The target was a PEBP family protein from Candidatus Berkelbacteria.

Target sequence: MKLVSSDFQNNGELPAKFTCDGEGIWPNLQWSEFPAETKSFTFYLYDPDAPSGNFIHWFLINIPKEIVEIKSDEKPTCDELSNSSGKVGWYPPCPPSGKHRYVFEIFALSVEKLNISEIKNKTDLSSYILDSAQIIGLYQRK

Starting nanobody, numbered sequentially along its chain: QVQLVESGGGLVQAGGSLRLSCAASGSLEDFIMIGWYRQAPGKQRELVAAIMSYGATYYADSVKGRFTLSRDNAKNTVYLQMNSLKPEDTAVYYCNVPHKGSYWGQGTQVTVSS

Co-folded model of the target and the binder:
């Protein structure tokens, strides 16, 4: 499985327009080379360098198997779960200090639908994961 | 555009206290983060403390336990209470808000004498 962006390269700089210092929109993301048995996708963005650890910025489940792209600033068909701020939806990268890794992850799942009430974290997906991929954007506030 | 005005700096003896204020031109609830930074002569600007929109606070290790961030949403003002001040706390203190750009105040001087 592969995950790429037209807006940044893996381990490259995340442009400021995708952060609190810019427009605060999300970048383009595209995935491919997933198992034929795939029935849905889950998307997960987190910051492992956050002072609290593993801050969840965006958590999408139940993405239909026909969808292989998240277009910049356009949500795909999905269910959005809470980010670590306690609100549903996208929380822009906004590191208080230092250069942080923003880890964009896509999971190919063996099930068509997850029960929203049973999923709190990506660790709740473990029994359904067929394959995964990630791309990392780096950002430091200037 | 966001305008930020710092105040409350001054000269203080080591072990003393100061309270810095950052008045913002907009509602504090609209900002994803509000931070205090400081810059000593010849040094790079460093984070002192930050408060996130969801209420979490972050402090530099050098100020933990001595400095306290708070905010007054009715006055659109963020405060930095600085206790047990040391000569190494001497710097210009800036507040900062990321809001479709990065906005800085003019700074307020804090000088701690031994």
């Amino acid at each position: 499985m592969k995950l790429v962006s037209s807006d940044f390269q893996n381990n490259g700089e995340l442009p400021a327009k995708f952060t609190c210092d810019g427009e605060g929109i999300w970048p383009n993301l595209q995935w491919s080379e997933f198992p034929a048995e795939t029935k849905s996708f889950t998307f997960y963005l987190y910051d492992p360098d956050a002072p609290s650890g593993n801050f969840i910025h965006w958590f999408l489940i139940n993405i239909p198997k026909e969808i292989v792209e998240i277009k910049s600033d356009e949500k795909p068909t999905c269910d959005e779960l809470s980010n670590s701020s306690g609100k549903v939806g996208w929380y822009p990268p906004c590191p208080p200090s230092g250069k942080h890794r923003y880890v964009f992850e896509i999971f190919a799942l063996s099930v068509e639908k997850l029960n929203i009430s049973e999923i709190k974290n990506k660790t709740d997906l473990s029994s359904y994961i067929l394959d995964s991929a990630q791309i990392i954007g780096l950002y430091q506030r200037k | 555009q966001v305008q930020l005005v710092e105040s409350g700096g001054g000269l203080v003896q080591a072990g003393g206290s100061l309270r810095l204020s950052c008045a913002a031109s907009g509602s504090l609830e609209d900002f994803i983060m509000i931070g205090w930074y400081r810059q000593a002569p010849g040094k790079q600007r460093e984070l002192v403390a930050a408060i996130m929109s969801y209420g979490a606070t972050y402090y530099a290790d050098s100020v933990k336990g001595r400095f306290t961030l708070s905010r007054d949403n009715a006055k659109n003002t963020v405060y930095l209470q600085m206790n047990s001040l040391k000569p190494e706390d001497t710097a210009v203190y800036y507040c900062n808000v990321p809001h479709k750009g990065s906005y800085w105040g003019q700074g307020t001087q804090v000088t701690v004498s031994s």

All structures and outcomes here were computed, and none was confirmed by experiment.

## Variant 1: M33L

M33, in the binder's CDR1, lay against target residues C94, P96 and R141. After M33L, the predicted affinity was higher, and this variant became the baseline, the design on which further mutations were made. Leucine kept the contacts with C94 and P96, though in this model not the one with R141. Its shorter, less flexible side chain may have fitted the nonpolar patch at a smaller cost in mobility.

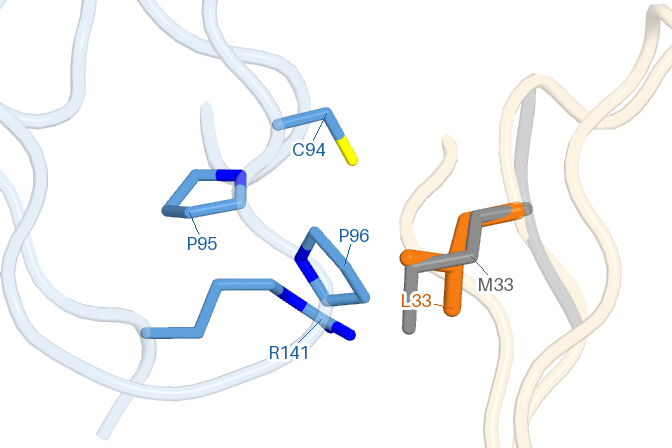
M33L, with the old side chain in gray, the new one in orange, and target residues C94, P95, P96 and R141 in blue. These views use one predicted model apiece and draw its polar contacts as dashes; the text counts only contacts that most of the models share.

## Variant 2: Y54F

Y54F removed the hydroxyl from a CDR2 tyrosine that rested on the target's F55, S85 and Y91. In short, the prediction was far worse, and tyrosine stayed. The variant could not be placed reliably on the target. The hydroxyl apparently mattered, although the modelled contacts included no hydrogen bond to explain why.

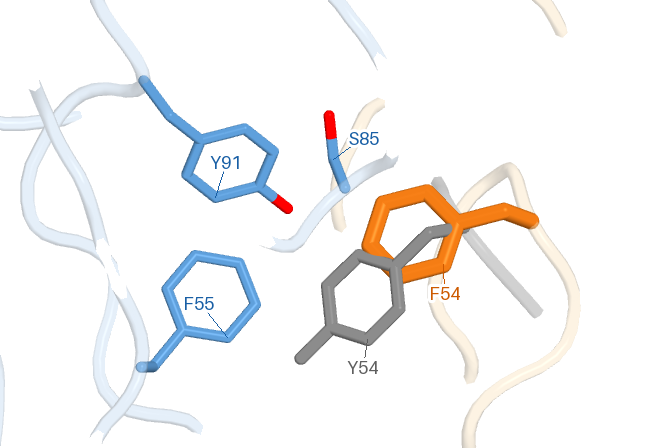
Y54F superimposed on the baseline pose, with target residues F55, S85 and Y91.

## Variant 3: K100H

K100, in CDR3, only grazed the target's C20, D21 and G22. With K100H, the binder's engagement was predicted to be severely impaired, and the mutation was dropped. No dependable binding geometry emerged. A flexible, positive lysine may have suited this acidic loop better than a mostly neutral ring, but such light contacts did not account for so large a loss.

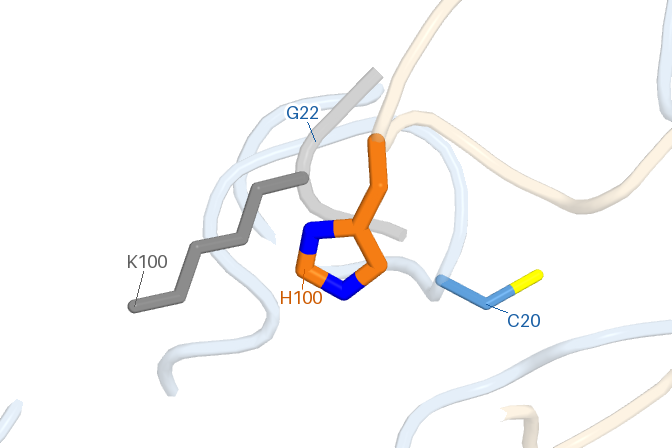
K100H superimposed on the baseline pose, with target residues C20 and G22.

## Variant 4: S53D

S53, in CDR2, formed a hydrogen bond with the target's Y91. The computed effect of S53D on binding was strongly positive, and it joined M33L in the baseline. Aspartate kept the bond and also pressed against Y91, while the binder's framework residue Y37 gained a hydrogen bond to the backbone of target P96. A carboxylate is a good acceptor for a tyrosine hydroxyl, and a firmer hold here may have helped seat the rest of the binder.

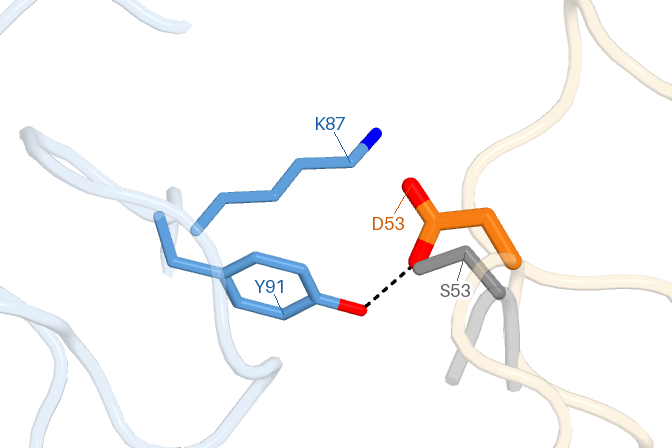
S53D with target residues K87 and Y91.

## Variant 5: M52F

M52F put a rigid ring in place of a CDR2 methionine that leaned on the target's Y91. Binding after this mutation was, by prediction, greatly reduced, so methionine was retained. Phenylalanine met target P96 instead. The binder's Y58 gained a hydrogen bond to target S97, but its L33 and Y37 lost their hold on P96, and its N96 lost a hydrogen bond to target R141. The ring probably intruded on a site that other residues already served.

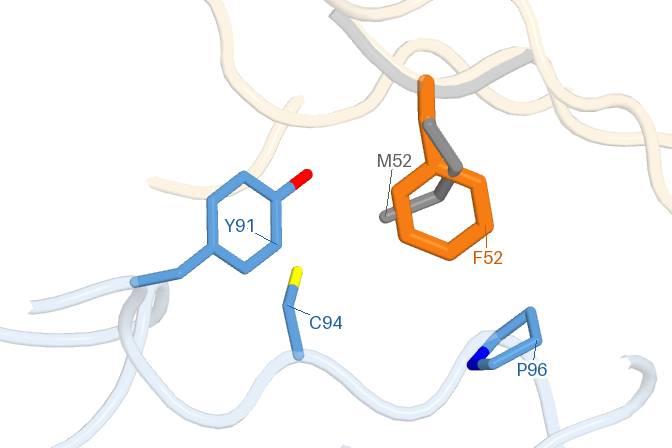
M52F with target residues Y91, C94 and P96.

## Variant 6: I32Y

I32, in CDR1, touched the target's C20, Y91, P92 and C94. After I32Y, the predicted affinity was about the same, and the baseline stood. Tyrosine retained these contacts except for C94. The position seemed to have room for an aromatic ring, but the added bulk found no new partner.

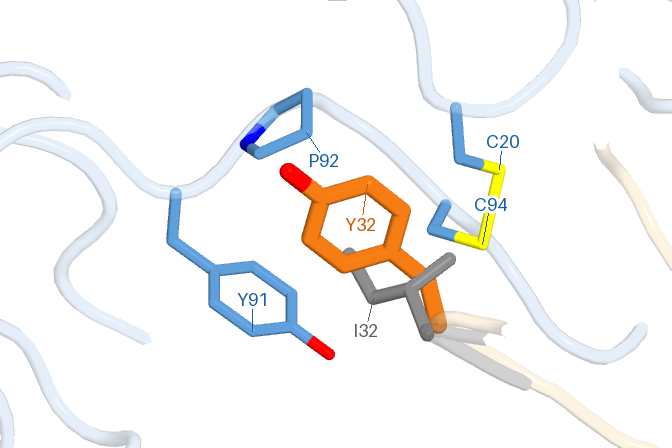
I32Y with target residues C20, Y91, P92 and C94.

## Variant 7: Y54F beside D53

Y54F was made again, now on the baseline carrying S53D, where Y54 still contacted the target's F55, S85 and Y91. Put briefly, the computed result was far worse, and the mutation was discarded. Once more the binder had no trustworthy placement, suggesting that the neighbouring aspartate could not compensate for the missing hydroxyl.

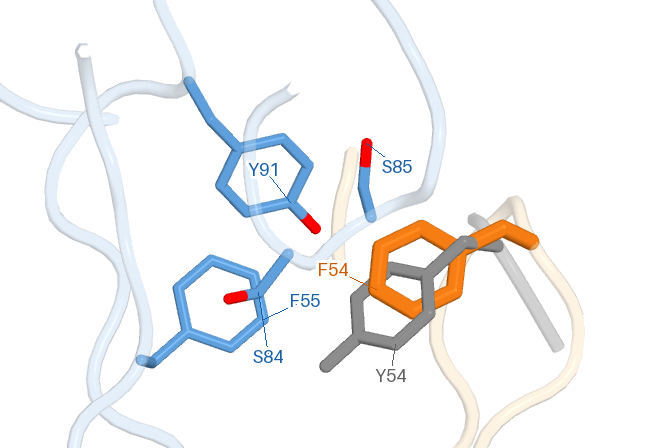
Y54F overlaid on the baseline pose, with target residues F55, S84, S85 and Y91.

## Variant 8: H99S

H99, in CDR3, made only glancing contact with the target's C20. Once the binder took on H99S, its engagement was expected to be impaired, and histidine remained. Serine brushed target C20 and D21, but the backbone hydrogen bond between binder G101 and target D21 disappeared. Histidine may have helped shape CDR3 for that bond while contributing little contact of its own.

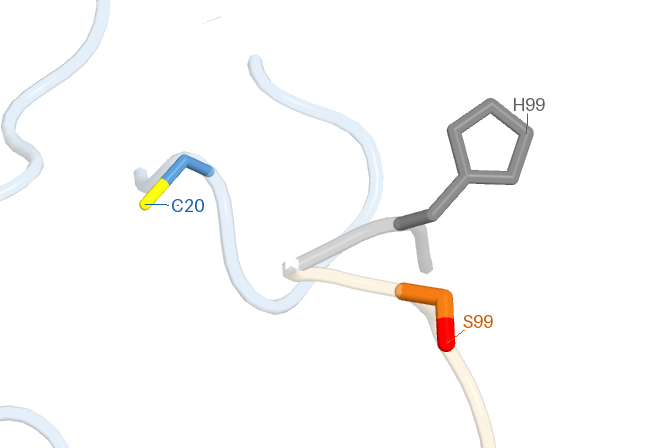
H99S with target residue C20.

## Variant 9: Y54A

Y54A removed both the hydroxyl and the ring of the tyrosine that lay on the target's F55, S85 and Y91. Its predicted effect on binding was strongly negative, and it was not kept. The modelled complex was too uncertain for its contacts to be read. Since neither alanine nor phenylalanine could substitute, the site appeared to need the complete tyrosine, polar tip included.

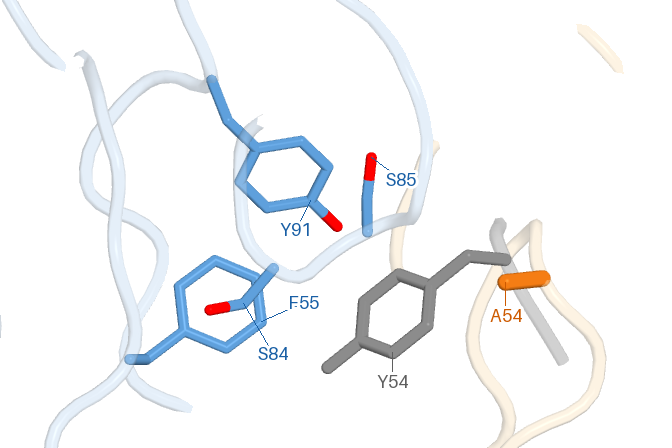
Y54A overlaid on the baseline pose, with target residues F55, S84, S85 and Y91.

## Variant 10: P98A

P98, in CDR3, sat against the target's C20, D21 and R141. Binding after P98A was improved, at least in prediction, and the mutation entered the baseline alongside M33L and S53D. Alanine touched only C20. However, binder G101 exchanged its backbone hydrogen bond with target D21 for bonds with C20 and G22, and binder M52 gained contact with target C94. Proline restricts the backbone, so its removal plausibly let CDR3 align better with the target loop.

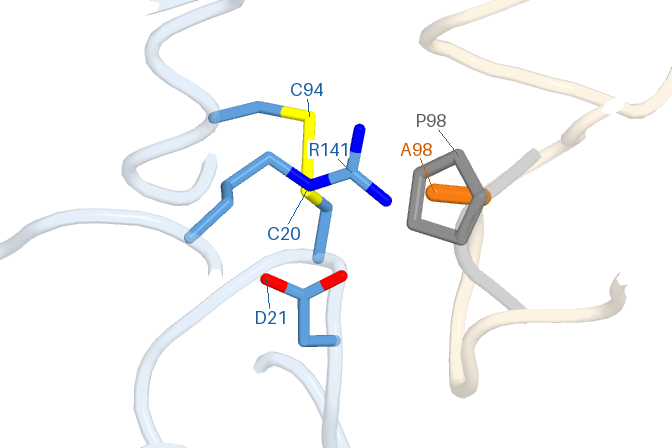
P98A with target residues C20, D21, C94 and R141.

## Variant 11: L33H

In this baseline, the binder's L33 contacted target C94, P96 and R141. After L33H, the computed affinity was much lower, and leucine was kept. Histidine still touched C94 and R141 and formed a hydrogen bond with the arginine, but it lost P96, as did binder Y37. The new polar bond evidently did not repay the loss of a nonpolar fit against the proline, which both methionine and leucine had provided.

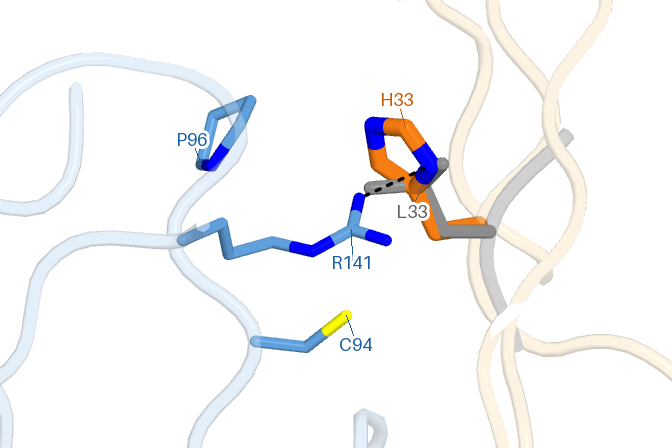
L33H with target residues C94, P96 and R141.

## Variant 12: G101A

G101A added a methyl group to the CDR3 glycine whose backbone bonded to those of target C20 and G22. In a word, the prediction was neutral, and the baseline was left alone. Alanine kept only the bond to G22, while binder K100 gained its own backbone bond to that residue. The pairing seemed able to shift at little cost.

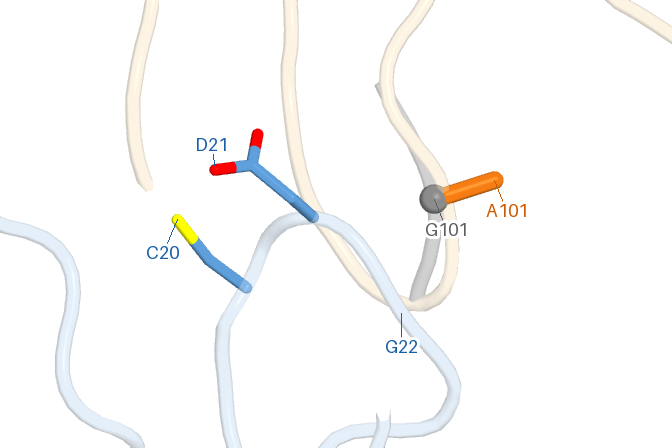
G101A with target residues C20, D21 and G22.

## Variant 13: A50Q

A50, in CDR2, lay just within reach of the target's P96. With A50Q, engagement was predicted to be badly impaired, so alanine stayed. Glutamine made fuller contact with P96, but binder L33 and Y37 lost theirs, and binder L47 parted from target S97. As with M52F, a larger side chain reaching this proline probably displaced its existing partners.

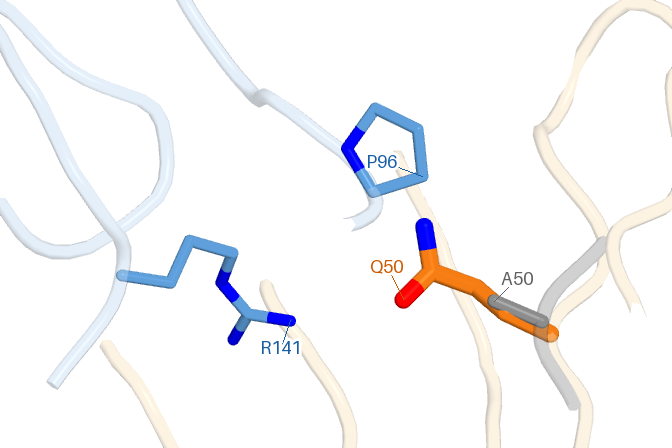
A50Q with target residues P96 and R141.

## Variant 14: N96E

The binder's N96, in CDR3, was hydrogen-bonded to target R141. The modelled effect of N96E on binding was negative, and it was not carried forward. Glutamate formed a salt bridge with R141 but also came near the negative charge of target D21. Binder Y37, L47 and M52 lost their respective contacts with target P96, S97 and C94. Repulsion and extra length may together have outweighed the salt bridge.

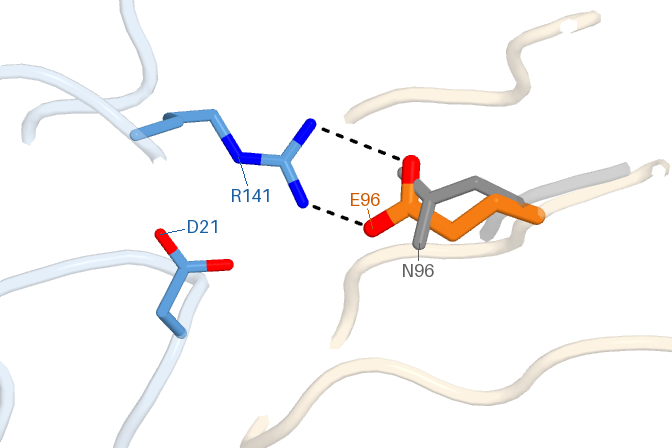
N96E with target residues D21 and R141.

## Variant 15: D53L

D53L replaced the aspartate that touched and hydrogen-bonded to target Y91 with a nonpolar residue of similar shape. Binding afterwards was, as computed, sharply reduced, and aspartate was retained. Leucine merely skimmed target K87 and Y91. Serine and aspartate could both bond to Y91 and leucine could not, which suggested a need for polarity. Nearby K87 might further have favored the negative charge, though no salt bridge was seen.

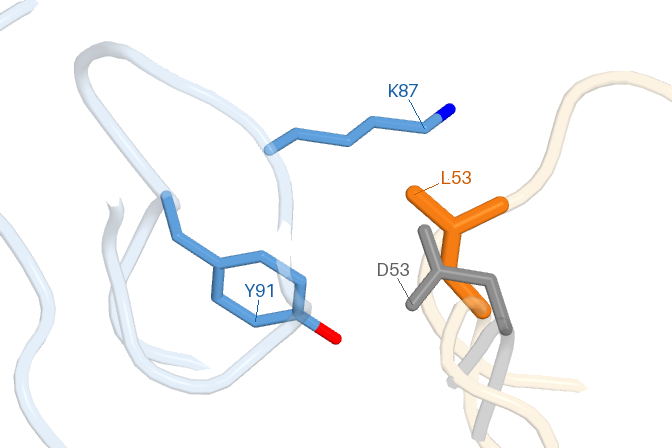
D53L with target residues K87 and Y91.

## Variant 16: G101Y

G101Y placed a large ring on the binder position that paired with the backbones of target C20 and G22. After this mutation, the predicted affinity was essentially unchanged, and glycine stayed. Tyrosine preserved the backbone bonds and added contact with target G22 and E23. Together with G101A, this implied that the position worked mainly through its backbone.

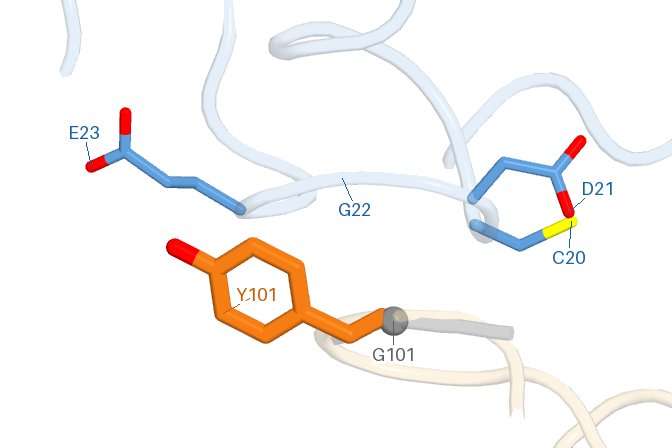
G101Y with target residues C20, D21, G22 and E23.

## The resulting design

The best design overall was variant 10, carrying M33L/S53D/P98A, and it was predicted to bind far better than the starting nanobody.

Final sequence: QVQLVESGGGLVQAGGSLRLSCAASGSLEDFILIGWYRQAPGKQRELVAAIMDYGATYYADSVKGRFTLSRDNAKNTVYLQMNSLKPEDTAVYYCNVAHKGSYWGQGTQVTVSS

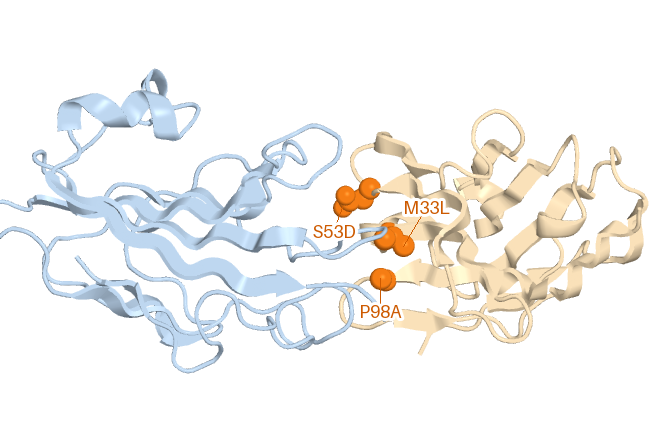
The whole final complex, with the target in pale blue, the binder in pale orange, and the side chains that differ from the start as orange spheres.

Around the target's Y91, the predictions favored aspartate at binder position 53 and tyrosine at 54, which also reached target F55 and S85. Against target C94 and P96, they favored a compact nonpolar leucine at 33, a small residue at 50 and a flexible methionine at 52, with binder Y37, L47 and Y58 also meeting the proline. At target R141, a neutral asparagine at binder position 96 was preferred to glutamate. Along the target loop from C20 to G22, they favored backbone pairing by CDR3, with alanine at 98 and with H99 and K100 left in place. Binder positions 32 and 101 tolerated tyrosine without benefit.

The predictions argued against trimming Y54, making position 53 nonpolar, putting histidine at 33, or adding bulk at 50 or 52. A new contact or salt bridge did not pay when it came with the loss of the binder's existing interactions around target P96.